# Designing a minibinder against a bacterial FeoA-like domain

The surface covered by the binder has an exposed strand edge at its centre, with a partly hydrophobic helical patch on one side and a proline-containing loop on the other. It belongs to a bacterial ferrous iron transporter FeoA-like domain-containing protein. Nothing here is measured: both the structures and the effects of mutations are computational predictions.

Target sequence: MDPELSQLGKAEASGDDAQNAVPLTQLPTGRQARIVRVVHDHDGHWRKLSALGIVPGAIVVLQQRFPTYAMRVGMSTVAVDKQLAQLIWVTPL

Starting binder, 88 residues: MEWWVKEARKALKNVYKEVEKAGGRKLSLAFEVKNLYGVDLAQEFKIADYIHKEVKKFMKKKGIKSKKLEVLPVLISDDPHRFLVMIA

Structure prediction before any mutation:
């Protein structure tokens, strides 16, 4: 049997969040999601996102993809370009 | 007077044209403010707040009504500083 089966058992223990996570760029507009992780890019842009409440556990709603990505995070709206949106991994709720 | 105001005013010329063309309909407009050297995130929000106030003033002067006006800096990986105007 493949060693991959033991890896799958570990993923099931945390529920589906990690297995079903997609970049923010793939979330339908109007869809609510939970942030599961923010990729730590070499240039440190994740720190700006963190400062604005874009952190694991936060609930977001994607409002638009064009001309930029804009999302509701708590009581605030945050706008990001596509490259930063790809760092934000979410599980649709 | 903040040093970046002149550059924001240059960018606002085209923003005003687009806001007037939309005439109170939904608008989502991204635009650059050039020559913003050394601007950090806190200053980007100050500039966005200035732009918000100027667009609101322009809309009032032109009799343009909307349910909501938001102005945000766009967080980018690189490139000139961008701002987003959203009118609903």
């Amino acid at each position: 049997m493949d060693p991959e089966l033991s890896q799958l058992g570990k993923a099931e223990a945390s529920g589906d969040d990690a297995q079903n996570a997609v970049p923010l760029t793939q979330l339908p507009t109007g869809r609510q999601a939970r942030i599961v992780r923010v990729v730590h890019d070499h240039d440190g842009h994740w720190r700006k996102l963190s400062a604005l409440g874009i952190v694991p556990g936060a609930i977001v709603v994607l409002q638009q993809r064009f001309p930029t990505y804009a999302m509701r995070v708590g009581m605030s709206t945050v706008a990001v370009d596509k490259q930063l949106a790809q760092l934000i991994w979410v599980t649709p709720l | 007077m903040e040093w970046w105001v002149k550059e924001a005013r240059k960018a606002l010329k085209n923003v005003y044209k687009e806001v007037e063309k939309a005439g109170g309909r939904k608008l989502s407009l991204a635009f650059e403010v050039k020559n913003l050297y050394g601007v950090d995130l806190a200053q980007e929000f100050k500039i966005a707040d200035y732009i918000h106030k100027e667009v609101k003033k322009f809309m009032k002067k032109k009799g343009i009504k909307s349910k909501k006006l938001e102005v945000l800096p766009v967080l980018i990986s690189d490139d000139p500083h961008r701002f987003l105007v959203m009118i609903a």

The binder's L75 sits in a loop and pairs its backbone with target A79 and D81. Nearby, the binder's S77 reaches target H45, D81 and Q83. The binder's sheet faces target Q64, P67 and T77, while its second helix meets target L52. Each round mutates the current lead, the best design so far, and is judged against it.

## The binder's sheet and the target's Q64–T68 stretch

Round 1 makes L27→M/M86→R in the binder's first and third strands. L27 has no lasting contact with the target, and M86 only grazes target Q64, A70 and T77. The pair is expected to enhance affinity and becomes the current lead. M27 remains out of contact, while R86 hydrogen-bonds to target Q63 and Q64. A long hydrogen-bond donor plausibly suits these amides, although the effects of the two mutations cannot be separated.

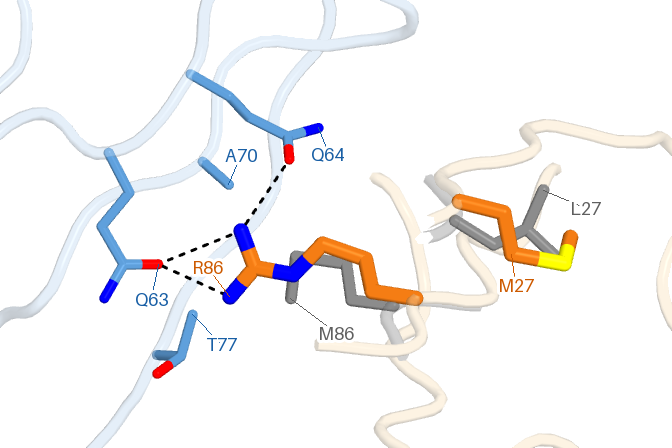
Binder M86→R and L27→M with target Q63, Q64, A70 and T77, showing old side chains in gray, new ones in orange and target residues in blue. Each close-up shows one of several predicted models, with close polar atoms joined by dashes; only those that persist from model to model count as bonds in the text.

In round 2, S28→M/R86→T replaces a first-strand serine that hydrogen-bonds to target Q64 and rests on P67, along with the new arginine bonded to Q63 and Q64. The change is predicted to be very harmful. M28 lies against Q64 and P67 without a hydrogen bond, T86 hardly reaches Q64, and binder L75 loses touch with target K48. Leaving the glutamines without these polar partners may be part of the cost.

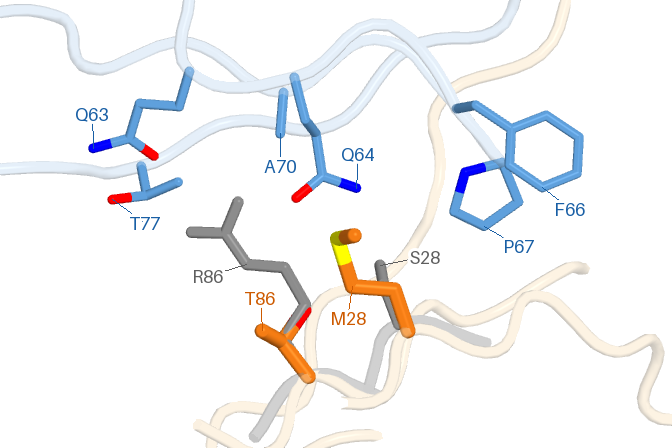
Binder S28→M and R86→T near target Q63, Q64, F66 and P67.

Round 3 tests A30→R/P73→S. In the binder's first strand, A30 sits against target P67; in its second, P73 just brushes target A79. Affinity is expected to fall sharply. No reliable bound arrangement emerges, so new contacts cannot be read. Arginine may be too large for the space beside P67, or losing proline may loosen the approach to the binding loop.

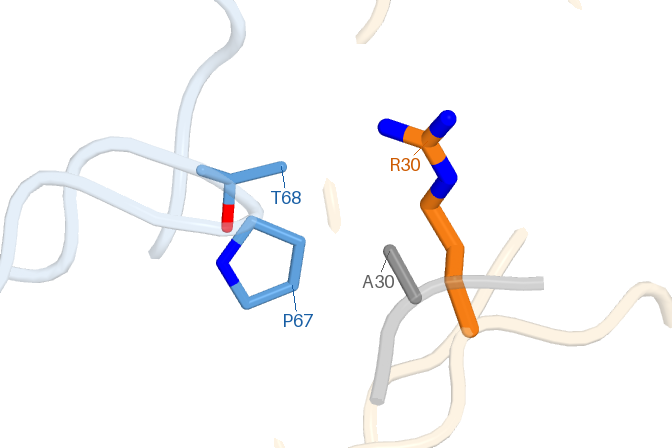
Binder A30→R beside target P67 and T68.

## The central loop and its neighbours

Round 4 combines L29→I/V74→P/L75→A/L84→Q. Of the binder's strand residues, L29 grazes target P67 and L84 presses against it. In the loop, V74 touches target T68, A79 and V80, while L75 contacts K48, L52 and V80 and supplies the backbone pairing. This set is predicted to be severely harmful, and the binder's placement becomes uncertain. Alanine removes most of a hydrophobic anchor, and proline could distort the adjacent backbone, but neither is tested alone.

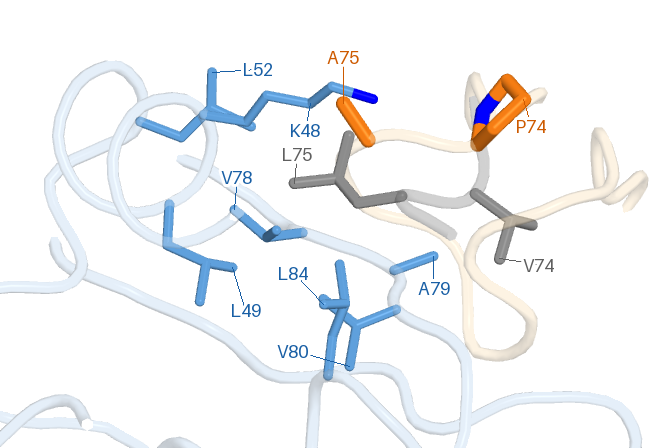
Binder L75→A and V74→P, overlaid on the earlier design's pose, near target K48, L49, L52, A79 and V80.

Round 5 changes only the binder alanine resting on target P67, with A30→L. The mutation is expected to reduce affinity. Leucine touches both P67 and T68, and further contacts appear: binder E70 hydrogen-bonds to target T77, binder L84 meets target T68, and binder R86 leans on target Q64. More contact need not mean a better fit, and the extra bulk probably shifts how the sheet sits against the target's loop.

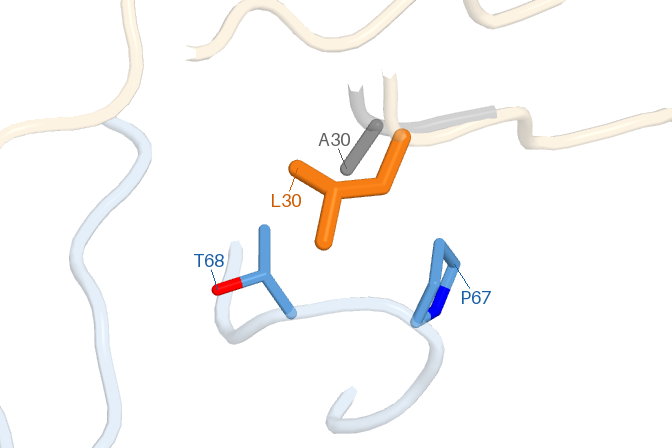
Binder A30→L next to target P67 and T68.

Round 6 makes I76→S in the binder's loop, where isoleucine lies against target D81. This is predicted to be helpful, and S76 joins the current lead. The serine hydrogen-bonds to D81, although binder D78 now comes near that same negative charge. A small polar side chain is probably a better neighbour for a carboxylate than a branched hydrocarbon is.

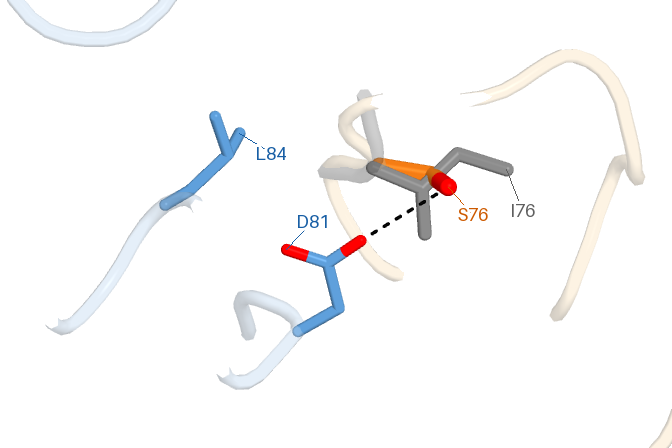
Binder I76→S with target D81 and L84.

Round 7 brings S28→Q/F45→L/S76→H/R82→Q. Binder S28 hydrogen-bonds to target Q64 and touches P67, and F45, in the binder's second helix, covers target L52. Target D81 has a hydrogen bond from S76 and a salt bridge with R82 of the binder's third strand. Together the mutations are expected to reduce affinity. Q28 and H76 preserve the hydrogen bonds, but L45 and Q82 make no stable contact. The lost hydrophobic cover and salt bridge are both plausible causes.

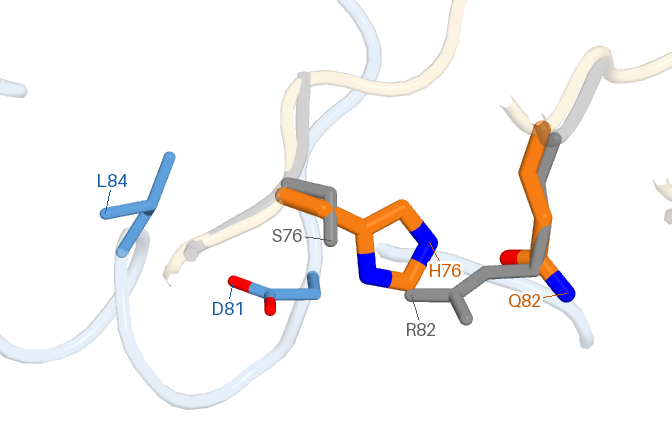
Binder S76→H and R82→Q near target D81 and L84.

Round 8 tries S76→L/L84→I, altering the binder serine bonded to target D81 and the binder leucine on target P67. The prediction is that this is strongly harmful. L76 puts hydrocarbon against D81 again, while I84 still touches P67. Binder E70 gains a hydrogen bond to target T77, and binder R86 settles against target Q64. The mismatch at D81 would agree with round 6, though isoleucine's branching near the backbone may also alter the fit at P67.

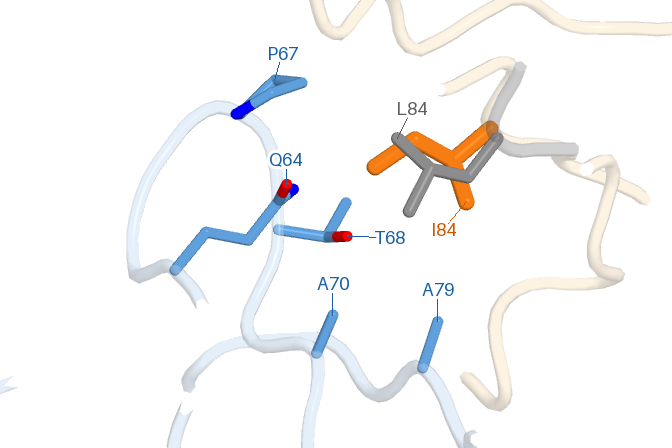
Binder L84→I near target Q64, P67, T68, A70 and A79.

## The periphery and the approach to target D81

Round 9 introduces E54→K/S66→A/P80→A/R86→M. Binder E54, in the second helix, and S66 and P80, in loops, make no steady contact with the target; R86 hydrogen-bonds to target Q63 and Q64. The combination is expected to enhance affinity, and all four mutations pass into the current lead.

K54, A66 and A80 remain out of contact, and the restored M86 only skims target Q64, A70 and T77. Binder E70 hydrogen-bonds to target T77, and binder D78 is no longer close to target D81, but S76 loses its hydrogen bond to that aspartate. The contacts do not clearly explain the gain. Evidently the design can do without the hydrogen bonds of R86 and S76, so serine's advantage may lie partly in its size.

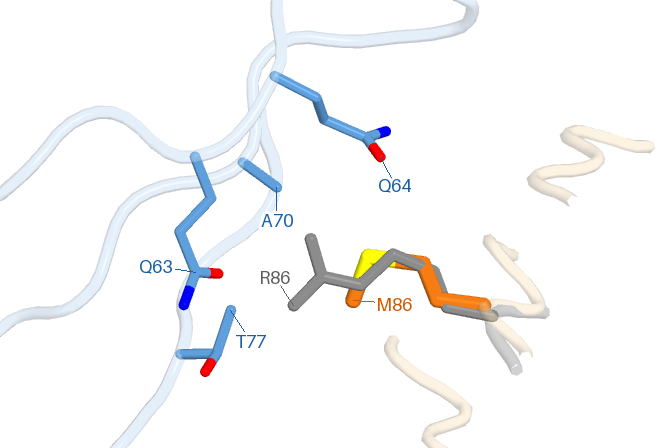
Binder R86→M with target Q63, Q64, A70 and T77.

Round 10 applies N14→D/M27→L/A30→V/S76→Y. Binder N14, in the first helix, and M27 have no persistent target contact. A30 rests on target P67, and S76 now only brushes target H45, D81 and L84. A large reduction in affinity is expected. D14 and L27 stay out of contact, V30 touches P67 and T68, and Y76 lies against D81. Meanwhile binder L72 loses target A79, and binder L75 loses target L49. Added bulk at positions 30 and 76 may lever the hydrophobic centre out of place.

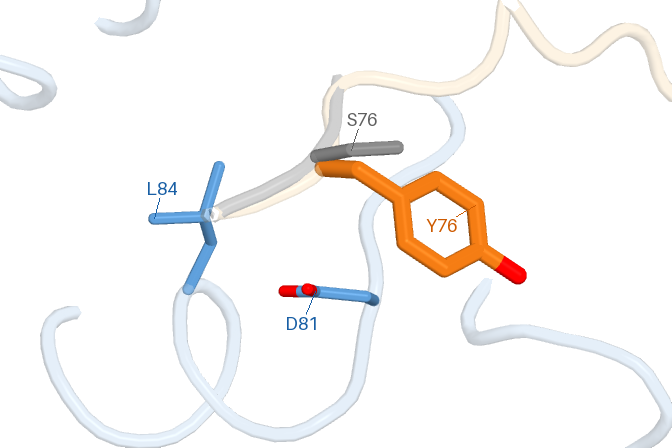
Binder S76→Y beside target D81 and L84.

Round 11 consists of F45→V/L72→K/V74→P/S76→D. Binder F45 covers target L52, second-strand L72 lies on target T77 and A79, V74 meets target T68, A79 and V80, and S76 sits lightly beside target D81. These mutations are predicted to be very harmful, leaving no dependable model of the complex. Possible reasons include a charge on a hydrophobic contact, a proline in the pairing loop and an acid beside D81.

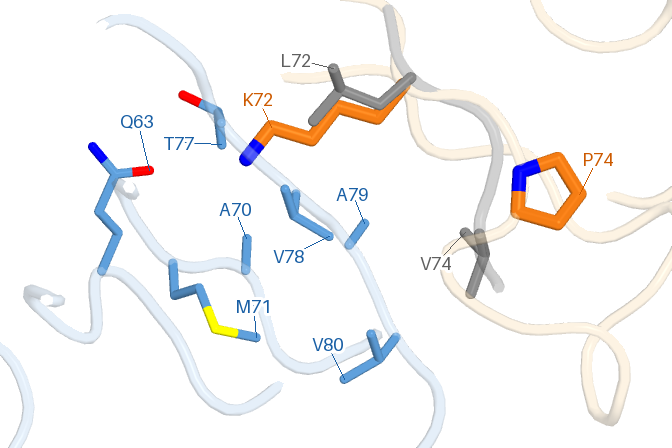
Binder V74→P and L72→K, overlaid on the earlier design's pose, near target A70, T77, A79 and V80.

Round 12 makes S28→I/A30→L/V74→F/S77→D. Binder S28 and A30 meet target P67, with S28 also bonded to Q64, and V74 sits against target T68, A79 and V80. Binder S77 makes backbone hydrogen bonds with target H45 and D81, bonds further to D81 and Q83, and touches target Q83 and L84. Affinity is expected to drop steeply. The binder cannot be placed with confidence; the larger side chains may crowd the interface, and aspartate at 77 could repel D81.

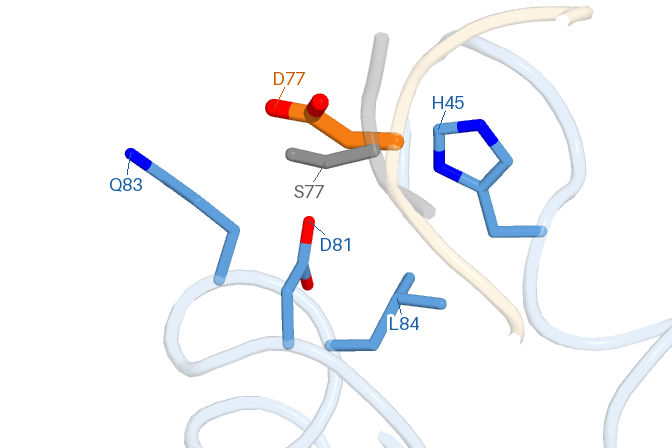
Binder S77→D near target H45, D81, Q83 and L84.

## The patch around target L52 and its flanks

Round 13 makes the single mutation L41→F in the binder's second helix, where leucine touches target L52. It is predicted to be harmless but brings no clear benefit, so the current lead keeps L41. Phenylalanine retains L52 and also reaches target K48. This edge of the interface seems to have room for either hydrophobic side chain.

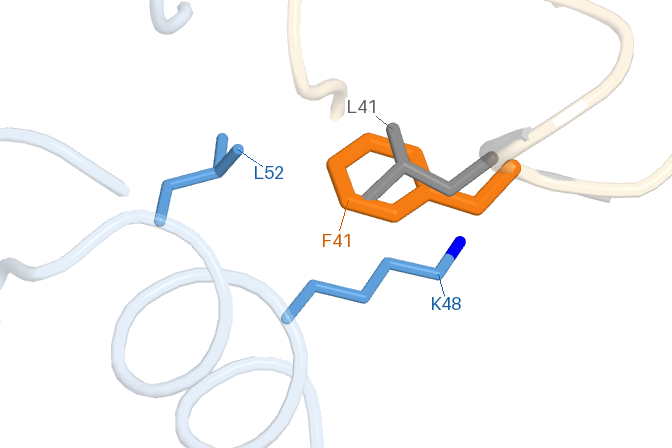
Binder L41→F with target K48 and L52.

Round 14 pairs L75→Y/S76→K. Binder L75 nestles among target K48, L49, L52 and V80 while its backbone bonds to A79 and D81; S76 has only glancing contacts around D81. The pair is expected to reduce affinity greatly. Y75 keeps the backbone pairing and L52, but trades K48, L49 and V80 for target V78. K76 forms a salt bridge with D81, while binder E70 loses its bond to target T77 and binder S77 leaves target L84. Tyrosine probably fits the leucine's hollow poorly, though lysine may share the blame.

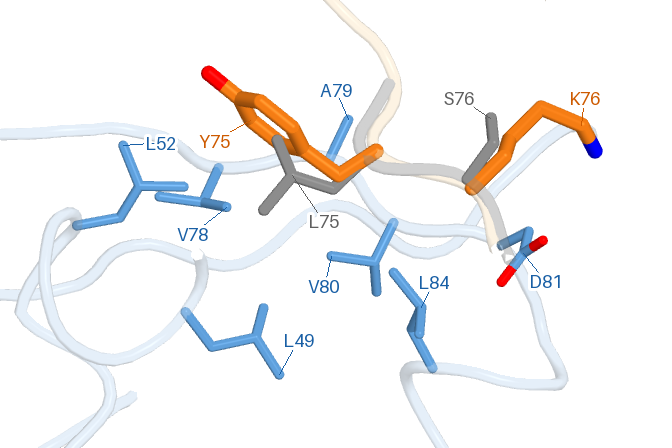
Binder L75→Y and S76→K among target L49, L52, V78, V80 and D81.

Round 15 tests F45→V/L84→Q, replacing the binder residues on target L52 and P67, respectively. The result is predicted to be harmful. V45 falls out of contact, whereas Q84 touches P67 and T68 and hydrogen-bonds to target Q64 and T68, including the latter's backbone. These new bonds may not repay the loss of nonpolar packing, since polar groups must shed water to form them.

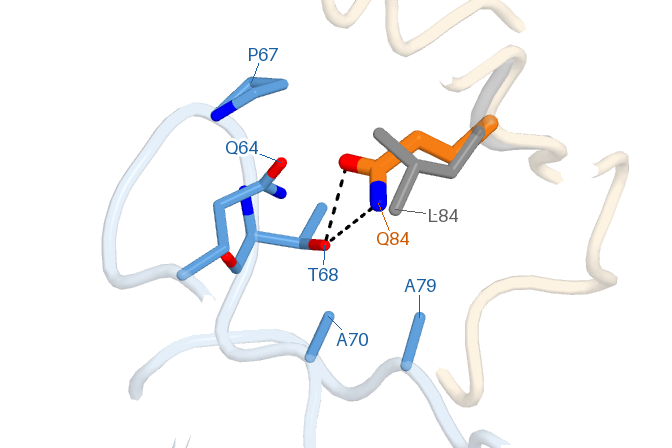
Binder L84→Q with target Q64, P67 and T68.

Round 16 combines F45→L/E70→Y/S76→G/M86→A. Binder F45 covers target L52, and second-strand E70 hydrogen-bonds to target T77. Binder S76 grazes target H45, D81 and L84, as M86 does target Q64, A70 and T77. A substantial reduction in affinity is expected. L45 loses L52, Y70 scarcely meets T77, G76 keeps only faint contacts, and A86 just reaches Q64. Binder V74 now touches target D81, and binder D78 again approaches that like charge. Weaker contacts on both flanks and a more flexible loop could all contribute.

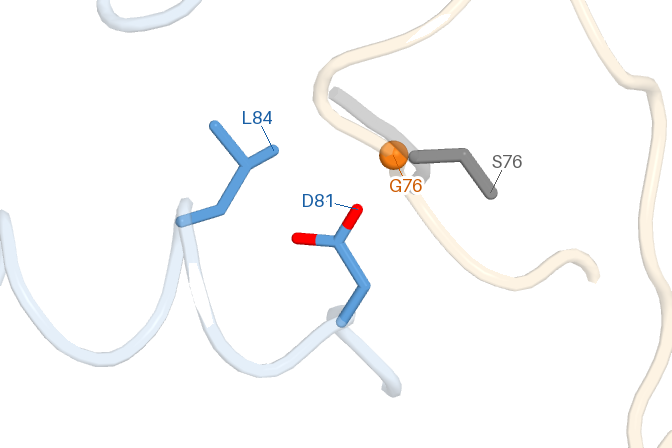
Binder S76→G near target D81 and L84.

## The whole interface

The best design is the one from round 9. It differs from the start by L27→M/E54→K/S66→A/I76→S/P80→A, with position 86 back at methionine. Its modelled interface is confident, and its predicted affinity is much higher than that of the starting binder.

Final sequence: MEWWVKEARKALKNVYKEVEKAGGRKMSLAFEVKNLYGVDLAQEFKIADYIHKKVKKFMKKKGIKAKKLEVLPVLSSDDAHRFLVMIA

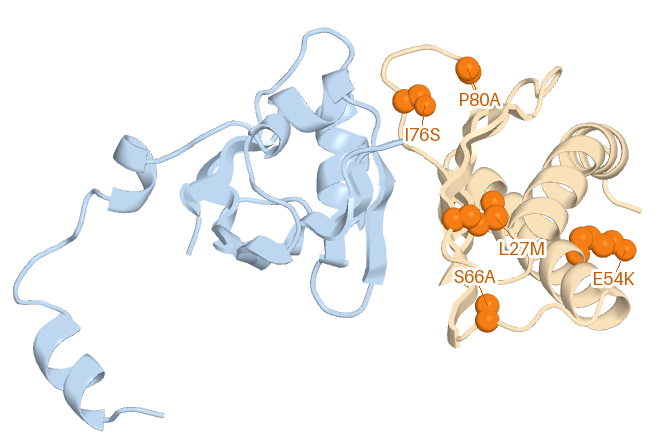
The final complex, with the target in pale blue, the binder in pale orange and side chains that differ from the start as orange spheres.

The predictions favor a binder whose loop pairs with the backbone of target A79 and D81. Binder L75 fills the hollow formed by target K48, L49, L52 and V80, supported by compact hydrophobic residues at binder positions 72 and 74. Binder F45 reaches target L52 where leucine and valine fall short, and position 41 accepts leucine or phenylalanine. Beside target P67, the preferred binder residues are a small alanine at 30 and leucine at 84.

On the polar side, the predictions favor binder S28 facing target Q64, binder E70 facing target T77, and small hydroxyl side chains at binder positions 76 and 77 beside target D81. They argue against bulk at 30 and large hydrophobic residues at 76. On the less certain evidence of combined mutations, they also disfavor proline at 74, alanine or tyrosine at 75, lysine at 72 and extra negative charge near D81.